# Recognition of a DUF4351 Domain by an Antibody Fv

The antibody in this study covers a largely helical surface of a DUF4351 domain-containing protein from Moorena. Acidic side chains line much of this surface, mixed with amides and a few nonpolar groups, and basic residues lie near the end of the chain.

Target sequence: MQESVVYQRIIRQGLEQGKRNEVKLIIRLLNRRLGQINPQLQNQIEELSFDQLEDLGEALLDFETEVDLTNWLHQFRDK

Starting Fv: VH: EVQLQQSGPELVKPGASVKISCKASGYTFKWDLFNWMKQSPEKSLEWIGEINLKTGKTTDNQKFKAKATLTVDKSSSTAYMQLKSLTSEDSAVYYCARGIPVYWGQGTSVTVSS VL: DIVLTQSPASLAVSLGQRATISCRASESVSYKYTQDLQWYQQKPGQPPKVLIYAATSLFSGVPARFSGSGSGTDFSLNIHPVEEDDIAMYFCQQYYKSPYTFGGGTKLEIK

Modelled complex:
């Protein structure tokens, strides 16, 4: 039981680090594609799930300007 | 370059239905929202609804829920809007658009006359 | 529904002068630190064309003489200096919540 709690903590820490690394990569790709993006958009990207970050990684290949990122992020808003 | 090509003008009688197509090219028709708008002859603009291209989920303006049905065909990169039970009040120009809405089609004129 | 009230409905401005168009929302359109308001230009026989997104951000390829300002419920579009190519209808639009809504439009003319 004690080992199971420690094991789950290690798994959670690894998943959190993986997400942080993916956010960093996505922001670097967006900056390369669009130029320096608005910090408020960076904050919204940091709130995305891992699956959403992967989808953004594919979608950004079609982006031409910052408004395309804004459009893509909007789909996750409450309607 | 993003291009949205809509089907041609429609002249129809009251009570008929029409289906407007909007073919997208120049980007991947998969990842974002696709929207439809109505512009009345007096130039007022109204949002009809949107469809999420990845999930297929729609969000409709309640005013148009009984009037308009939004669908997509991903294999042909084409969005559709069907308008039913047409009246003279439905005479307008209808636009498709990618995003919230940023890239607009050329518009489709619908004229309902008896 | 969020009502957008534009003023004035019609505006005549001399070449080289400043045009200011107001858009007032019945509810705040602020989402976190962004403003969910767009400005459009529409010329006869054409679809609307985006000028400004997020209330203040200039869309790619739009001349710098267009600018947007405001937050919450009160927004403005400025055109300075006004040129003949600017004769058009102008609309604001909110995308903060469903149903998305548009302002009634402002016609800009050169006097």

All structures and outcomes here come from computational prediction, and none has been measured in an experiment. Binder residues are marked HC (heavy chain) or LC (light chain) and numbered sequentially along each chain; unmarked residues belong to the target. Each design is built on the current lead and compared with it, beginning with the starting Fv.

## 1. A serine in CDR-L1

The first swap is LC S30->D, at a serine with no lasting contact with the target. It is computed to be neutral. The aspartate finds no partner either, which probably explains why the added charge is tolerated. The starting Fv remains the current lead.

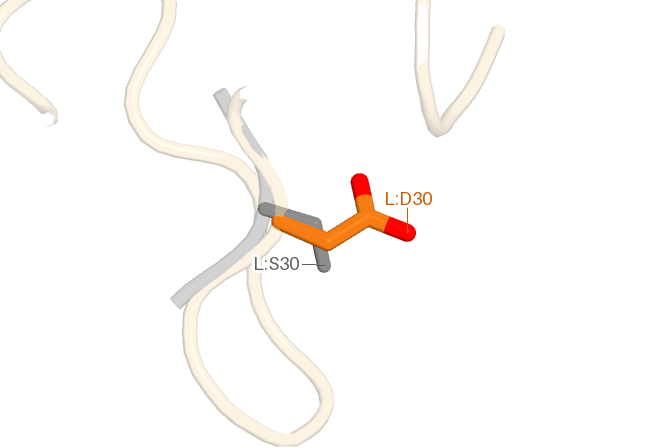
LC S30->D, with no target residue near enough to draw; close-ups show the old side chain in gray, the new one in orange and target residues in blue. Dashes in these pictures mark polar contacts in a single prediction; the text follows the consensus of the predictions, so the two can differ.

## 2. A leucine and three tyrosines

This design combines HC L33->I / HC Y103->Q / LC Y53->M / LC Y96->F. HC L33 rests against H74 and Q75, and HC Y103 hydrogen-bonds to D68. LC Y53, a framework residue, hydrogen-bonds to E66 and covers V67, while LC Y96 only grazes R77.

The combination is computed to be strongly unfavorable. The binder shifts, bringing HC I33 against N71 and LC M53 against T70. LC F96 makes a backbone hydrogen bond to R77, but HC Q103 has no partner and HC T28 lets go of D62. Losing the tyrosine bonds to acidic residues is a plausible cause, though no swap is isolated.

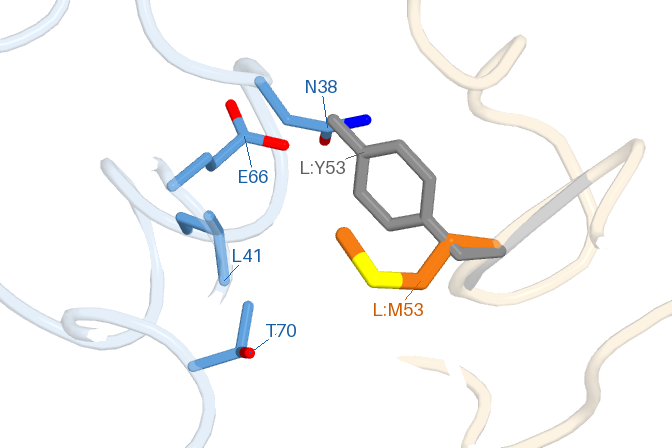
LC Y53->M with target N38, L41, E66 and T70, the old binder overlaid on the new pose.

## 3. CDR-H3 and the light-chain loops

The swaps are HC R98->Q / LC Y31->K / LC S60->F / LC S98->I. HC R98 has no stable contact, LC Y31 lies against R77, LC S60 meets T65 and LC S98 brushes K79.

The result is computed to be highly unfavorable, and the binder cannot be placed reliably, so its contacts are unknown. A lysine beside R77 might be repelled, and a phenylalanine might crowd T65, but both ideas are conjecture.

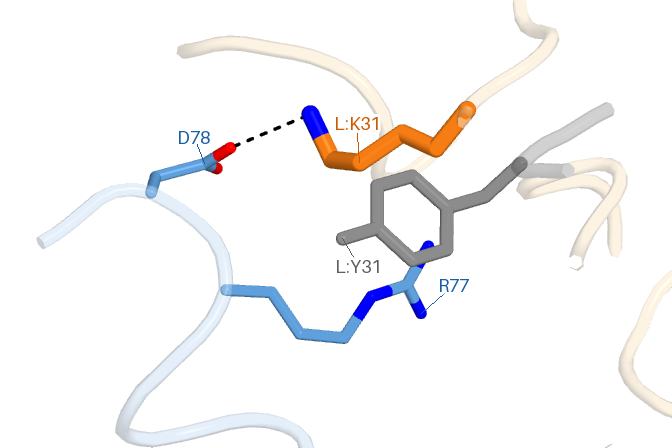
LC Y31->K with target R77 and D78.

## 4. A threonine in CDR-L1

LC T34->S removes a methyl group from a residue that skims Q40 and Q44. Predicted binding is essentially unchanged. The serine makes no persistent contact, suggesting that the methyl contributes little here. The starting Fv stays in place.

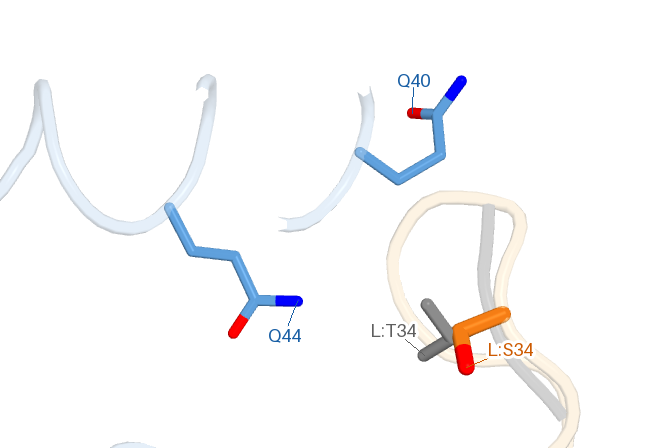
LC T34->S with target Q40 and Q44.

## 5. CDR-H1, CDR-H2 and CDR-L3

Next comes HC Y27->S / HC N52->P / HC K54->T / LC Y100->N. HC Y27 leans on D62, HC N52 hydrogen-bonds to Q75, HC K54 forms a salt bridge with D55, and LC Y100 hydrogen-bonds to H74 and K79.

Together the swaps are computed to be unfavorable. HC S27 and LC N100 lose touch with the target, HC P52 and HC T54 only brush Q75, and the salt bridge from HC E50 to K79 disappears. The replacements seem too short, or lack the polar groups, to reach the old partners, and the cost cannot be divided among them.

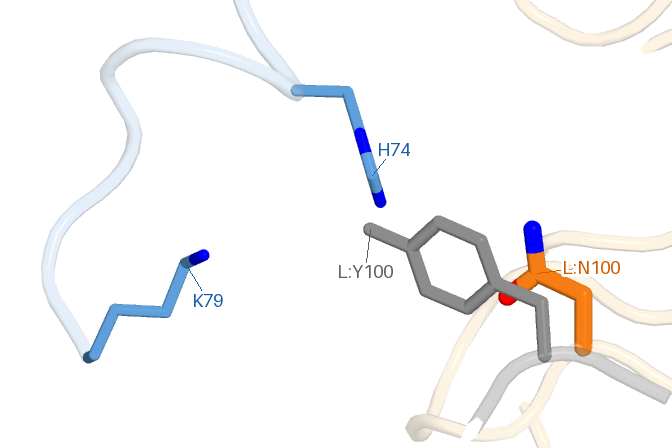
LC Y100->N with target H74 and K79.

## 6. The heavy-chain loops and light-chain framework

This design carries HC D32->E / HC N52->D / HC G99->R / LC Y53->I. HC D32 lightly touches Q75, to which HC N52 is hydrogen-bonded. HC G99 sits at the edge of N71, and LC Y53 spans E66 and V67.

The set is computed to be very unfavorable. HC R99 meets N71 and forms a salt bridge with D68, but the pose moves and HC T28 releases D62. HC E32 has no partner, HC D52 loses the bond to Q75, and LC I53 keeps only V67. The new ion pair evidently cannot offset the disruption, which may partly reflect an arginine filling the space left by glycine.

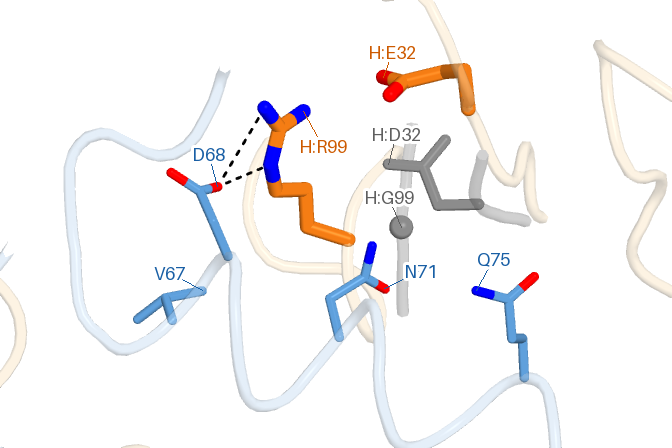
HC G99->R / HC D32->E with target V67, D68, N71 and Q75.

## 7. CDR-H1 and CDR-L3

The swaps are HC L33->D / LC Y96->H / LC S98->V. The leucine lies against H74 and Q75, while the tyrosine and serine graze R77 and K79, respectively.

This design is computed to be favorable and becomes the current lead, with all three swaps carried forward. HC D33 keeps contact with Q75 and joins HC E50 in salt-bridging K79. LC V98 also presses against that lysine, while LC H96 remains marginal at R77. LC Y100 gives up its hydrogen bonds and rests against H74. Another carboxylate beside the lysine's positive charge is a likely source of the gain, although it is not tested alone.

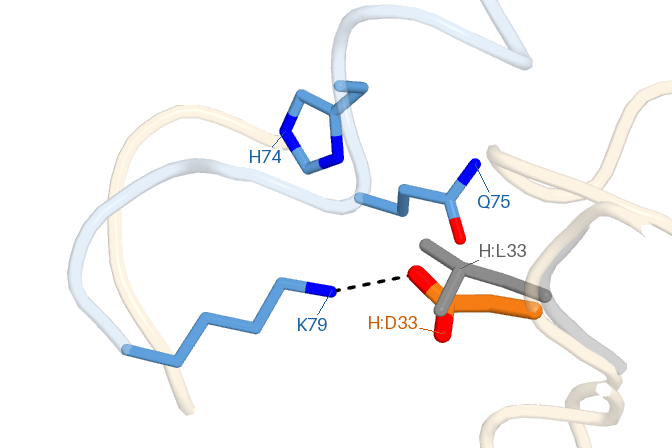
HC L33->D with target H74, Q75 and K79.

## 8. The light-chain framework

LC Y53->L replaces the tyrosine that hydrogen-bonds to E66 and covers V67. On its own, the swap is computed to be strongly unfavorable. Leucine cannot make the hydrogen bond and scarcely reaches V67. Across the interface, HC T28 loses D62 and HC W31 loses D55, so the tyrosine may help seat the whole Fv.

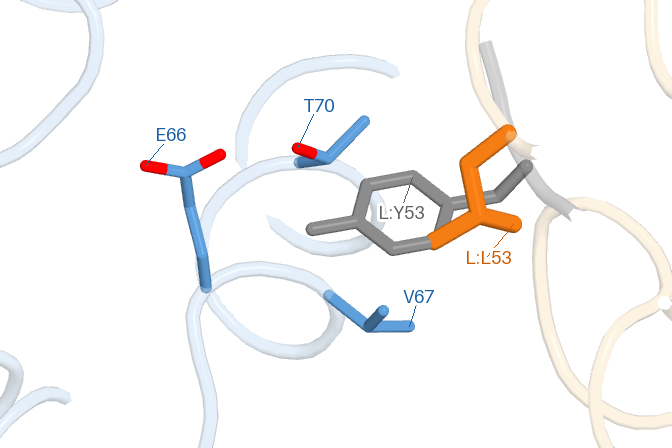
LC Y53->L with target E66, V67 and T70.

## 9. CDR-H1 and CDR-L1

In HC F34->M / LC S30->D / LC Y33->G, the first two positions have no lasting target contact, and LC Y33 only skims Q40 in the current lead.

The design is computed to be neutral and is not adopted. HC M34 and LC D30 stay clear of the target, and LC G33 remains at the fringe of Q40. HC W31 gains a hydrogen bond to D62 while losing contacts with D55 and W72, changes that may roughly cancel.

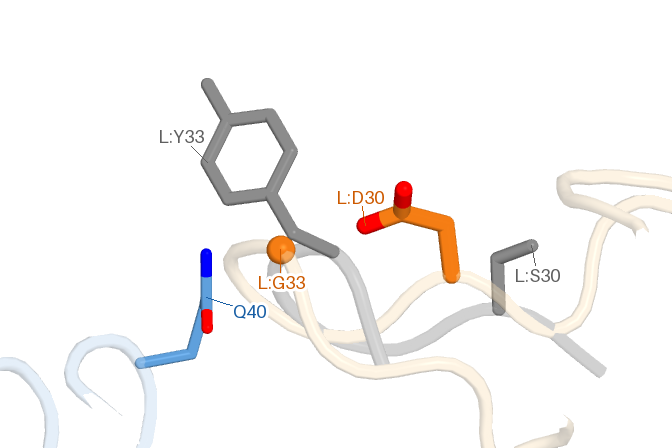
LC Y33->G / LC S30->D with target Q40.

## 10. CDR-L1 and CDR-L3

Here the swaps are LC S30->D / LC Y33->G / LC V98->S. LC S30 has no partner, LC Y33 grazes Q40 and LC V98 lies against K79.

Predicted binding stays about level, and design 7 remains the current lead. LC D30 is again unpaired, LC G33 stays near Q40, and LC S98 only brushes K79. Unless the other swaps mask a loss, the valine is not the main reason for the gain in design 7.

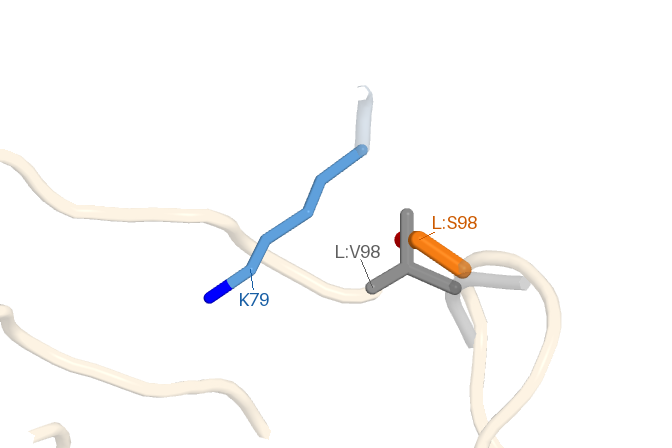
LC V98->S with target K79.

## 11. All three light-chain loops

This design introduces LC D36->G / LC S60->G / LC H96->P. LC D36 forms a salt bridge with R77, LC S60 contacts T65, and LC H96 lies at the margin of R77.

The outcome is computed to be highly unfavorable. Neither glycine holds on to the target, and a backbone hydrogen bond from LC P96 to R77 does not compensate. Removing the arginine's countercharge is a likely cost, though glycine and proline may also alter the loop shapes.

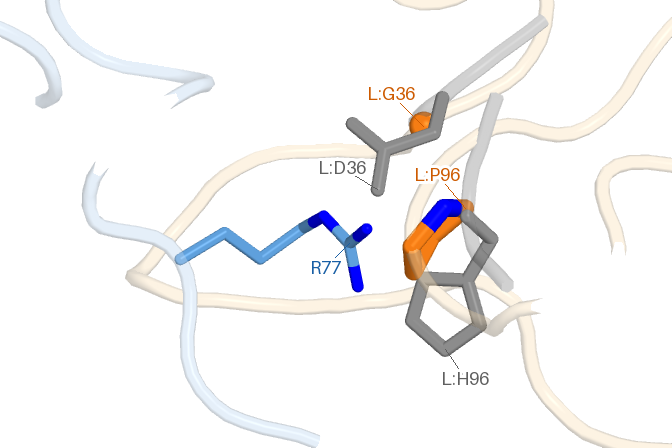
LC H96->P / LC D36->G with target R77.

## 12. An aromatic residue in CDR-L1

LC Y31->F removes the hydroxyl from a ring that lies against R77. The swap is computed to be neutral and is not kept. Phenylalanine makes the same contact, which suggests that the ring, a common partner for arginine, suffices.

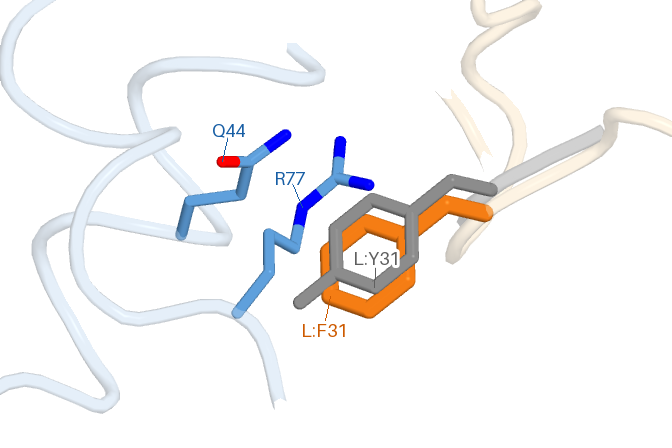
LC Y31->F with target Q44 and R77.

## 13. The framework tyrosine

LC Y53->G removes the entire side chain that engages E66 and V67. It is computed to be unfavorable. Glycine hardly meets V67, and HC I100 loses its backbone hydrogen bond to N71. Methionine, isoleucine, leucine and glycine all lack the hydroxyl-bearing ring, which may explain why every design containing one here falls behind. The contacts do not explain why glycine costs less than leucine.

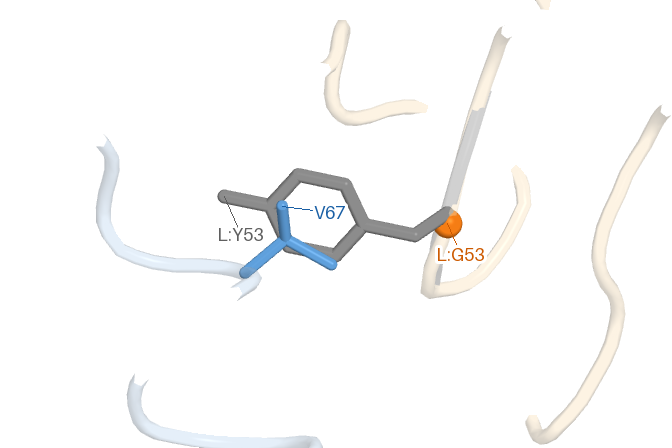
LC Y53->G with target V67, the old binder overlaid on the new pose.

## 14. The tryptophan in CDR-H1

HC W31->K replaces a residue that spreads over D55, E58 and A59 and makes backbone hydrogen bonds with W72 and Q75.

The change is computed to be unfavorable. Despite the nearby acids, the lysine forms no salt bridge and contacts only Q75, and HC T28 loses its bonds to D62. This site appears to value a broad, rigid surface over a complementary charge.

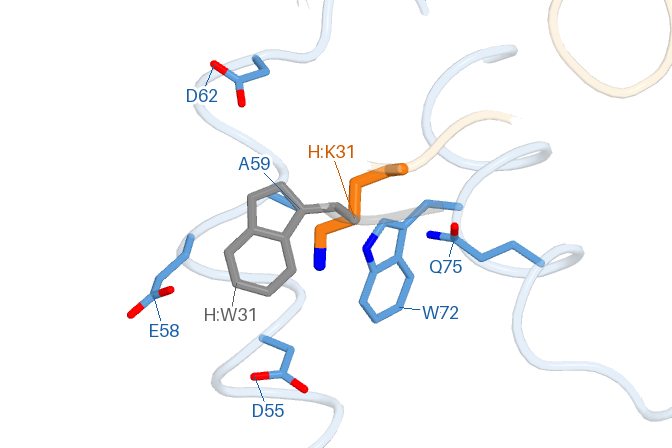
HC W31->K with target D55, E58, A59, D62, W72 and Q75.

## 15. The proline in CDR-H3

HC P101->M alters a residue with no stable target contact. The swap is computed to be favorable, and this design becomes the current lead.

The methionine makes no lasting contact either. Elsewhere, HC K30 gains a salt bridge with E58, and HC W31 hydrogen-bonds to D62 while giving up D55 and its backbone bond to W72. The effect seems indirect: removing the proline may let the loop, or the pairing of the chains, settle differently.

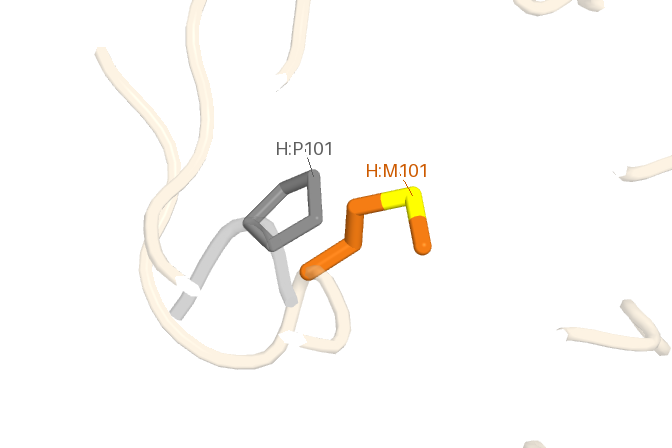
HC P101->M, with no target residue near enough to draw.

## 16. The phenylalanine in CDR-H1

HC F34->M is now made alone, at a position that does not engage the target. It is computed to be unfavorable. The methionine has no target partner, but HC W31 slips from E58 and D62 toward W72. The phenylalanine may support the loop from within. Since the same swap is tolerated in design 9, any such role appears to depend on the surrounding sequence.

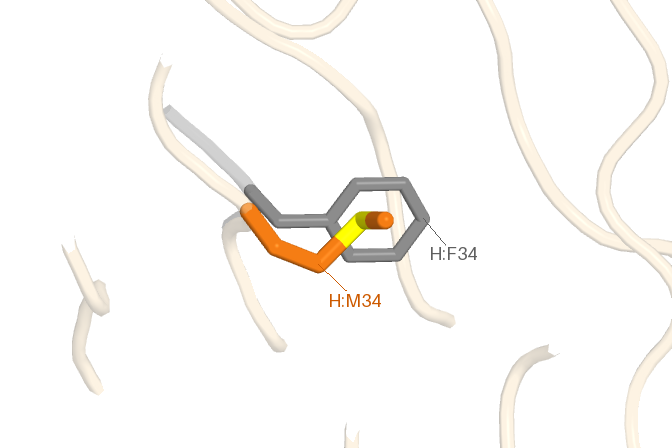
HC F34->M, with no target residue near enough to draw.

## 17. CDR-H2, CDR-L1 and CDR-L2

The swaps are HC L53->T / LC Y31->F / LC Y33->G / LC F59->W. HC L53 has no stable contact, LC Y31 lies against Q44 and R77, LC Y33 rests on Q40, and LC F59 covers V67.

This combination is computed to be favorable, and all four swaps are retained. HC T53 stays off the target, LC F31 keeps both partners, LC G33 only skims Q40, and LC W59 still covers V67. HC W31 adds a contact with W72. The two CDR-L1 swaps appear in earlier neutral designs, so the larger ring over V67 or the threonine may be responsible, but neither is isolated.

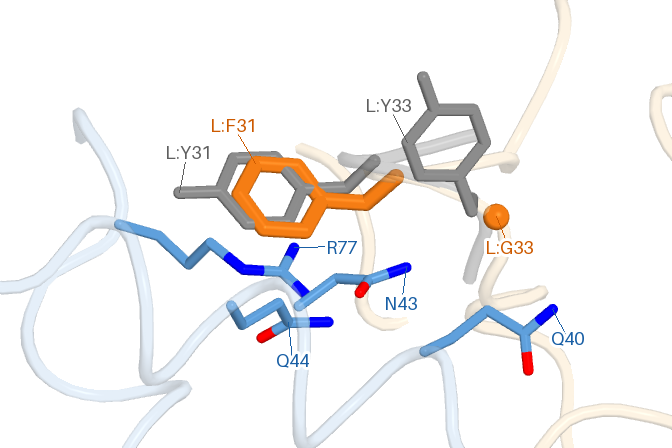
LC Y31->F / LC Y33->G with target Q40, N43, Q44 and R77.

## The resulting Fv

Design 17 is the best overall. Its predicted binding is far better than that of the starting Fv, and its interface is modelled with confidence. It carries HC L33->D / HC L53->T / HC P101->M and LC Y31->F / LC Y33->G / LC F59->W / LC Y96->H / LC S98->V.

Final Fv: VH: EVQLQQSGPELVKPGASVKISCKASGYTFKWDDFNWMKQSPEKSLEWIGEINTKTGKTTDNQKFKAKATLTVDKSSSTAYMQLKSLTSEDSAVYYCARGIMVYWGQGTSVTVSS VL: DIVLTQSPASLAVSLGQRATISCRASESVSFKGTQDLQWYQQKPGQPPKVLIYAATSLWSGVPARFSGSGSGTDFSLNIHPVEEDDIAMYFCQQYHKVPYTFGGGTKLEIK

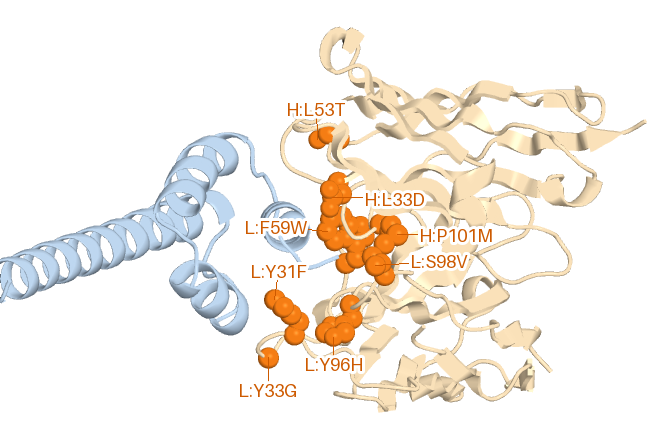
The final complex, with the target in pale blue, the binder in pale orange and side chains that differ from the start as orange spheres.

## What the target asks of a binder

The predictions favor aromatic side chains at the main anchors. Single swaps give the clearest support for LC Y53, which bonds to E66 and covers V67, and for HC W31, which spans E58, A59, D62 and W72. LC W59 and HC V102 add cover over V67, while LC Y95, LC Y100 and HC I100 surround H74. Beside R77, either tyrosine or phenylalanine serves at LC position 31.

The favored models also pair charges locally: HC D33 and HC E50 with K79, LC D36 with R77, HC K30 with E58, HC R98 with D68, and LC K32 with E47. HC T28 and HC N52 supply hydrogen bonds to D62 and Q75. Away from direct contact, the predictions prefer methionine to proline at HC position 101 and, alongside it, phenylalanine at HC position 34.

LC positions 30, 33 and 34 appear tolerant of the swaps tried. The changes to avoid, by these predictions, are replacing the framework tyrosine with an aliphatic residue or glycine, trading the anchoring tryptophan for lysine, and stripping several polar partners at once.